# Reading a minibinder interface on the At5g10410 ENTH domain

The target is the ENTH domain of the putative clathrin assembly protein At5g10410 from Arabidopsis thaliana.

Target sequence: FGSTAVKYIHLALLKSTTRTPNKPPNSDYVSAVISYSNSRYAPAAFSAALWRLRVTKNAIVATKSLIVIHKLIKSSRDKFEGLGHGRNNLKLNEFSDKSSNLTLELSQWIRWYGQYLDRLSWVPKVLGSFP

Starting minibinder: SEAEKAGKKVLEDIELFEDTVEVGRETLRISQDKEKAWRKFMRRTFDRIDDLLDRAKKALKKGDSKKVKRLIRKVIALFDKEAPVTFKAIARNN

All structures and outcomes here are computed predictions, not laboratory measurements.

## The first helix and its loop

What does Ile30Lys do to the starting design, our first reference, where binder Ile30 rests against target Gln108?

Prediction: It outperforms the reference by a wide margin in silico and takes its place. Lys30 only grazes Gln108, so the benefit probably comes from replacing a greasy side chain in polar surroundings.

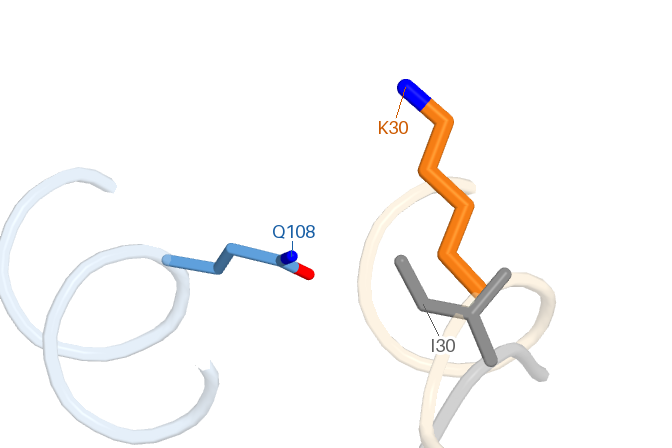
Ile30Lys beside target Gln108, with the old side chain gray, the new one orange and the target blue. Dashes in these pictures mark polar contacts in a single prediction; a bond that most other predictions lack is treated as absent in the text.

How does Asp19Glu/Thr27Ala/Gln32Arg fare? Binder Asp19 brushes target Gln115, Thr27 sits against target Gln108 and Trp109, and Gln32 has a backbone hydrogen bond with target Glu105.

Prediction: This design slightly outperforms the reference in silico, and all three changes carry forward. Glu19 forms a salt bridge with target Arg87, Ala27 keeps the same neighbors, and Arg32 finds no steady partner. The charge pair or the smaller residue at 27 may help.

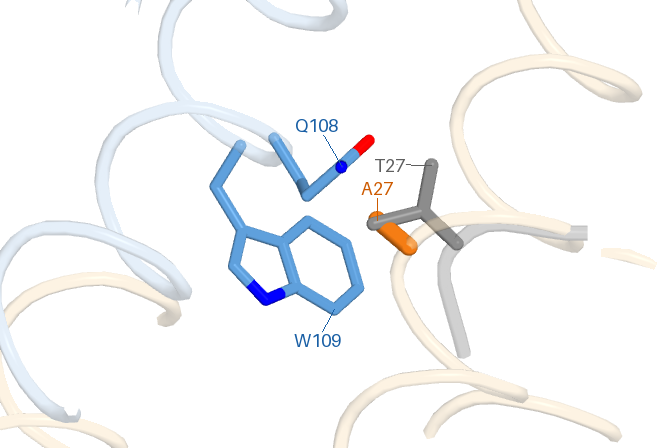
Thr27Ala beside target Gln108 and Trp109.

## Around the target's aromatic helix

What happens with Ser31Met/Phe79Leu/Ile90Asn? Binder Ser31 hydrogen-bonds to target Glu105. On the third helix, Phe79 touches target Trp112 and Tyr116, while Ile90 covers target Glu105, Leu106 and Trp109.

Prediction: The design underperforms badly in silico and is dropped. Its placement on the target is too uncertain to read contacts. Polar asparagine may suit the hydrophobic Leu106 and Trp109 poorly, though no change is isolated here.

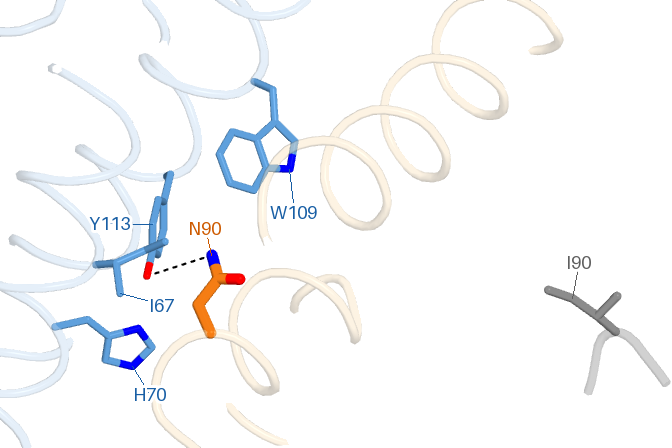
Ile90Asn, with the old binder overlaid on the new pose, near target Ile67, His70, Trp109 and Tyr113.

And Ser65Trp/Phe79Ile/Ala83Phe? Binder Ser65 touches target Phe130 and hydrogen-bonds to the Pro131 backbone. Phe79 meets target Trp112 and Tyr116, and Ala83 meets target Trp112 and Tyr113.

Prediction: In silico it underperforms, so the reference stays. Trp65 touches both of serine's partners but loses the hydrogen bond, Ile79 keeps its neighbors, and Phe83 loses Tyr113. The new rings may be too bulky for these sites.

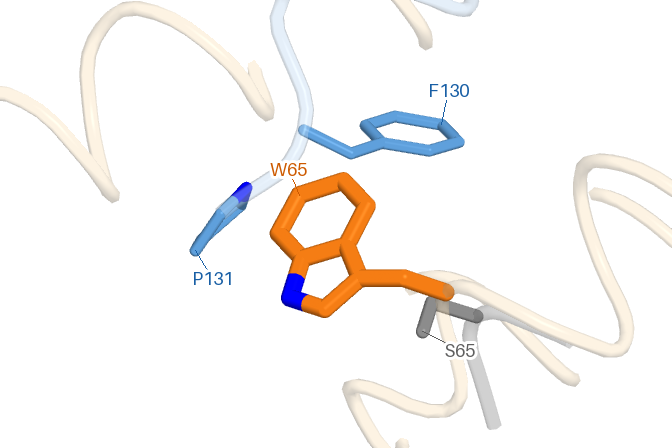
Ser65Trp beside target Phe130 and Pro131.

What about Thr20Gln, where the first helix's threonine lies against target Gln115 and Tyr116?

Prediction: It roughly ties the reference in silico and is not kept. Gln20 adds packing and backbone hydrogen bonding with target Trp112, but the extra contacts bring no clear advantage.

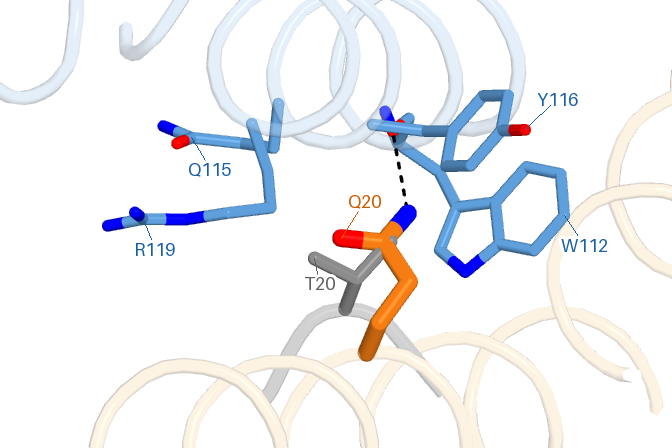
Thr20Gln among target Trp112, Gln115, Tyr116 and Arg119.

## The third helix and its neighbors

How does Ile72Met/Asp80Tyr compare? Binder Ile72 touches target Leu127. Asp80 hydrogen-bonds to target His70 and Tyr116 and forms a salt bridge with target Lys74.

Prediction: The pair greatly underperforms in silico and is set aside. Met72 still touches Leu127. Tyr80 lies against His70, Lys74 and target Leu120, but gives up the salt bridge and the His70 hydrogen bond. Losing that carboxylate is the likelier cause.

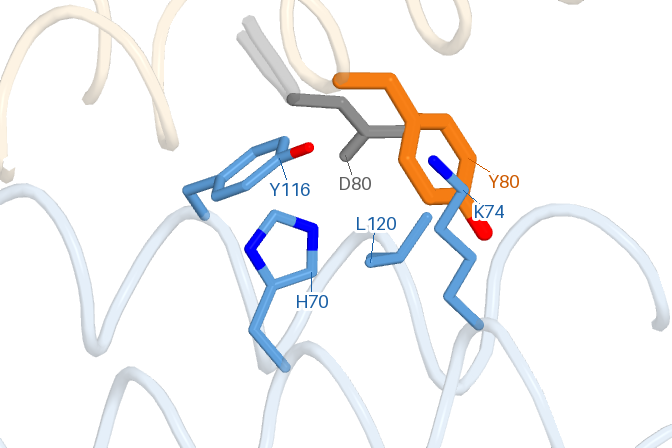
Asp80Tyr among target His70, Lys74, Tyr116 and Leu120.

What comes of Lys30Glu/Lys69Arg? Binder Lys30 now rests on target Gln108, while Lys69 touches target Leu127 and Phe130 and hydrogen-bonds to their backbones.

Prediction: The result is about level in silico, and both lysines stay. Glu30 hydrogen-bonds to Gln108, and Arg69 adds a bond to the backbone of target Pro131. Position 30 seems to need polarity more than a particular charge.

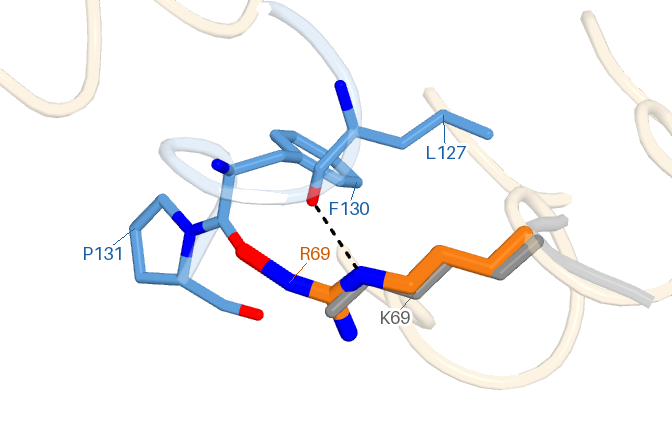
Lys69Arg beside target Leu127, Phe130 and Pro131.

Where does Gly7Met/Phe87Tyr land? Binder Gly7 scarcely reaches target Phe130, while Phe87 nestles among target Thr63, Leu106, Trp109, Ile110 and Tyr113.

Prediction: It underperforms in silico and is dropped. Met7 still only grazes Phe130. Tyr87 hydrogen-bonds to the backbone of target Pro21 but loses Trp109, Ile110 and Tyr113, suggesting that accommodating the hydroxyl displaces the ring.

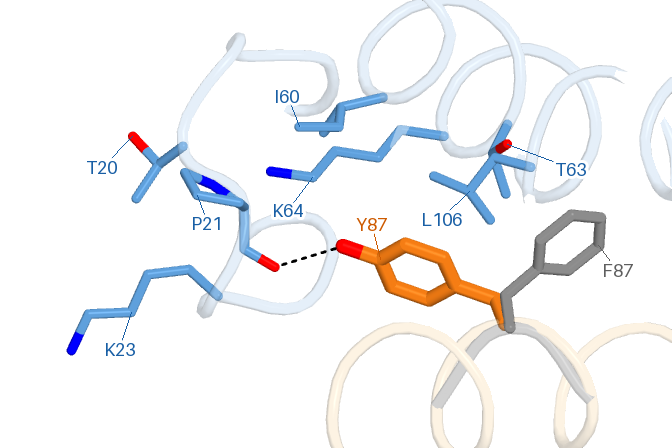
Phe87Tyr with target residues including Pro21, Thr63 and Leu106.

## Around target Trp109 and Trp112

What does Ala27Thr/Thr86Gln/Asn94Gln do? Binder Ala27 touches target Gln108 and Trp109, Thr86 touches target Trp109 and Trp112, and the terminal Asn94 touches target Leu102.

Prediction: This combination underperforms in silico, leaving the reference unchanged. Thr27 keeps alanine's partners, Gln86 trades Trp112 for target Tyr113, and Gln94 has no lasting contact. Crowding near Trp109 or the lost terminal contact could be responsible.

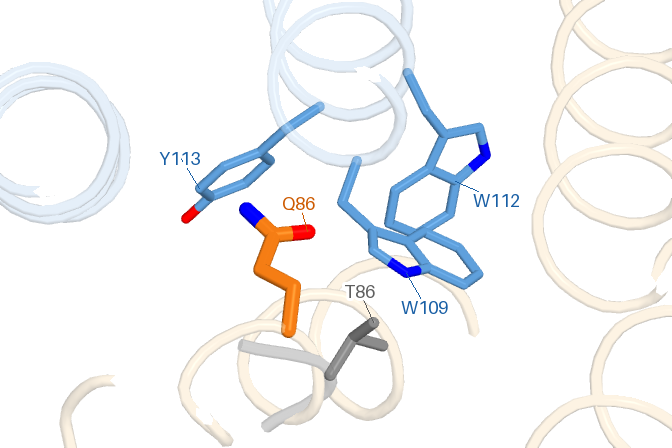
Thr86Gln beside target Trp109, Trp112 and Tyr113.

And Ala27Phe alone, replacing that same methyl group against target Gln108 and Trp109?

Prediction: By a large margin, it underperforms in silico, and alanine stays. Phe27 also reaches target Glu105, but the salt bridges from binder Asp13 to target Arg119 and binder Glu19 to target Arg87 disappear. The ring plausibly shifts the first helix.

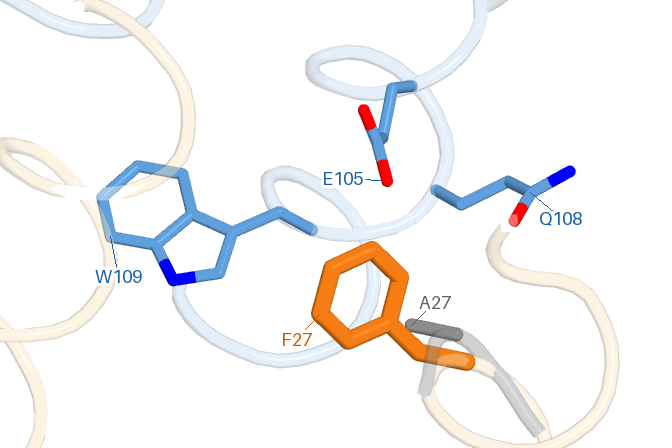
Ala27Phe beside target Glu105, Gln108 and Trp109.

How does Ala6Met/Ala83Ile/Phe87Thr fare? Binder Ala6 touches target Phe130, Ala83 touches target Trp112 and Tyr113, and Phe87 fills the target site that includes Thr63, Leu106 and Trp109.

Prediction: It about matches the reference in silico and is not adopted. Thr87 retains only Thr63 and Tyr113, while Ile83 adds target Tyr116 and Met6 adds target Ser129. Those gains may offset the missing ring.

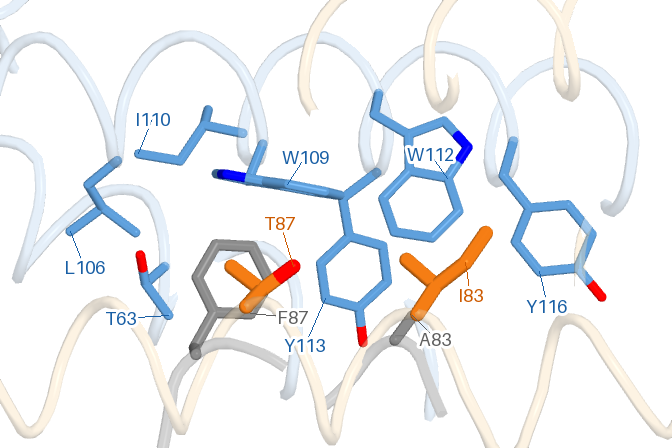
Ala83Ile/Phe87Thr with target residues including Thr63, Trp109, Trp112, Tyr113 and Tyr116.

What does Phe79Leu do by itself, where the binder's ring meets target Trp112 and Tyr116?

Prediction: Little changes in silico, and phenylalanine stays. Leu79 keeps both partners, so an aromatic ring seems optional. This points toward Ser31Met or Ile90Asn in the earlier design that included Phe79Leu.

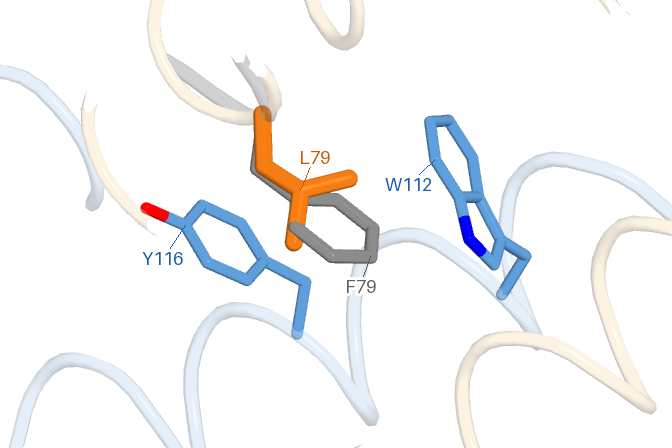
Phe79Leu beside target Trp112 and Tyr116.

What follows from Leu28Trp/Ser31Asn? Binder Leu28 leans on target Trp109, and Ser31 hydrogen-bonds to target Glu105.

Prediction: The design underperforms severely in silico and is discarded. Trp28 still meets Trp109, and Asn31 touches Glu105 without the hydrogen bond. Contacts rearrange along the first helix, perhaps because its end cannot accommodate the added bulk.

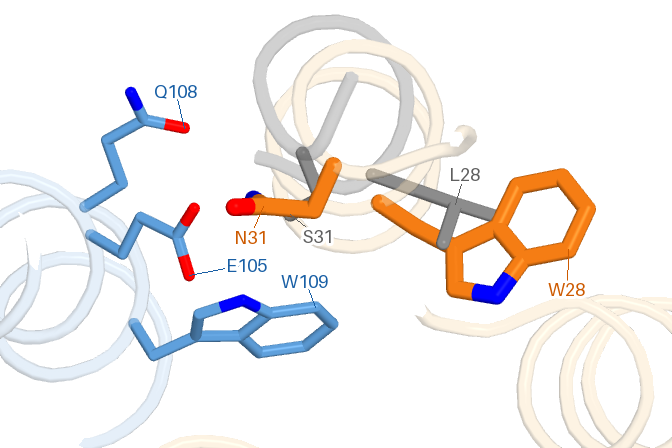
Leu28Trp/Ser31Asn beside target Glu105, Gln108 and Trp109.

## The early turns of the first helix

What about Leu11Glu, at a binder position with no steady target contact?

Prediction: It performs about equally in silico and is not kept. Glu11 finds no partner either. The bond from binder Ser31 to target Glu105 disappears without evident cost, so its loss alone is unlikely to explain the earlier results at position 31.

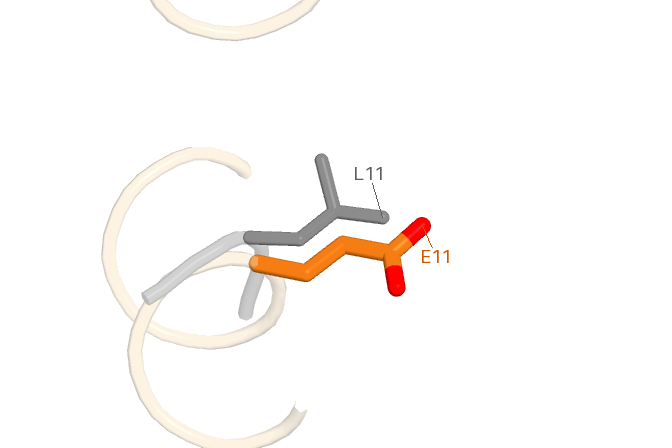
Leu11Glu, with no target residue close enough to draw.

How does Gly7Ala/Asp13Leu compare? Binder Gly7 grazes target Phe130, while Asp13 forms a salt bridge with target Arg119 and touches target Val123.

Prediction: It outperforms the reference in silico and replaces it. Ala7 remains at the fringe of Phe130, while Leu13 settles against target Trp122, Val123 and Val126. Binder Glu19 now pairs with Arg119, and binder Glu12 with target Arg87. Covering the hydrophobic patch probably helps, and alanine may also steady the helix.

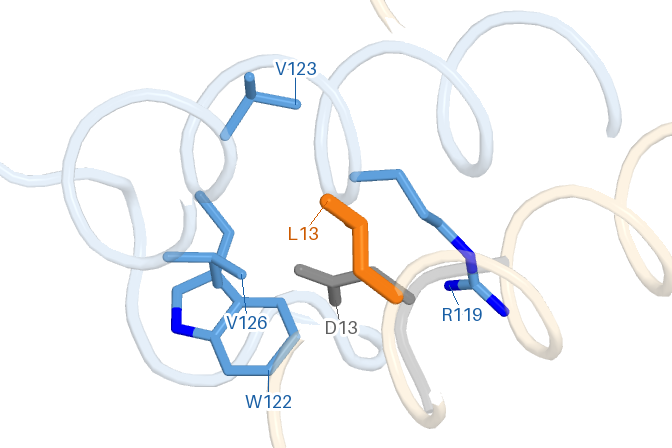
Asp13Leu among target Arg119, Trp122, Val123 and Val126.

## The whole interface

The best design carries Gly7Ala/Asp13Leu/Asp19Glu/Thr27Ala/Ile30Lys/Gln32Arg. It far outperforms the start in silico, with a confidently predicted interface.

Final sequence: SEAEKAAKKVLELIELFEETVEVGREALRKSRDKEKAWRKFMRRTFDRIDDLLDRAKKALKKGDSKKVKRLIRKVIALFDKEAPVTFKAIARNN

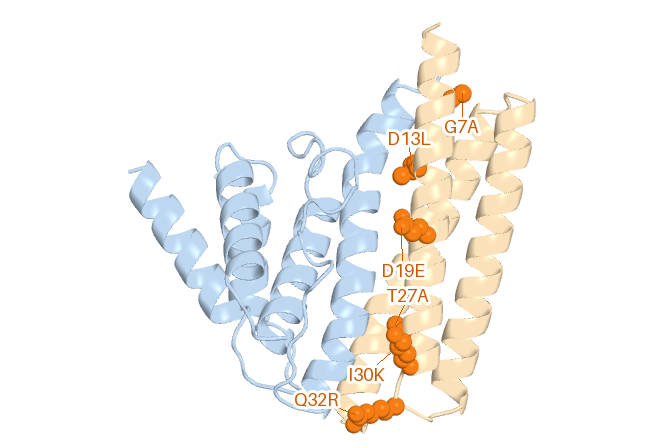
The final complex, with the target pale blue, the binder pale orange and side chains that differ from the start as orange spheres.

The predictions favor hydrophobic coverage of the target's Trp109, Trp112, Tyr113 and Tyr116, supplied by binder residues including Leu28, Phe79, Ala83, Phe87 and Ile90. Leucine serves about equally at 79, and Thr87 is tolerated alongside Ile83 and Met6. Binder Leu13, favored together with Ala7, extends that coverage toward target Trp122.

Among polar binder residues, they favor Asp80 facing target His70 and Lys74, and lysine or probably glutamate at 30 in place of isoleucine. Position 27 does best small, and phenylalanine there is the clearest thing to avoid. With less certainty, because the changes came in groups, the predictions also disfavor larger residues at 28 and 31, rings at 65 and 83, tyrosine at 80 or 87, and asparagine at 90.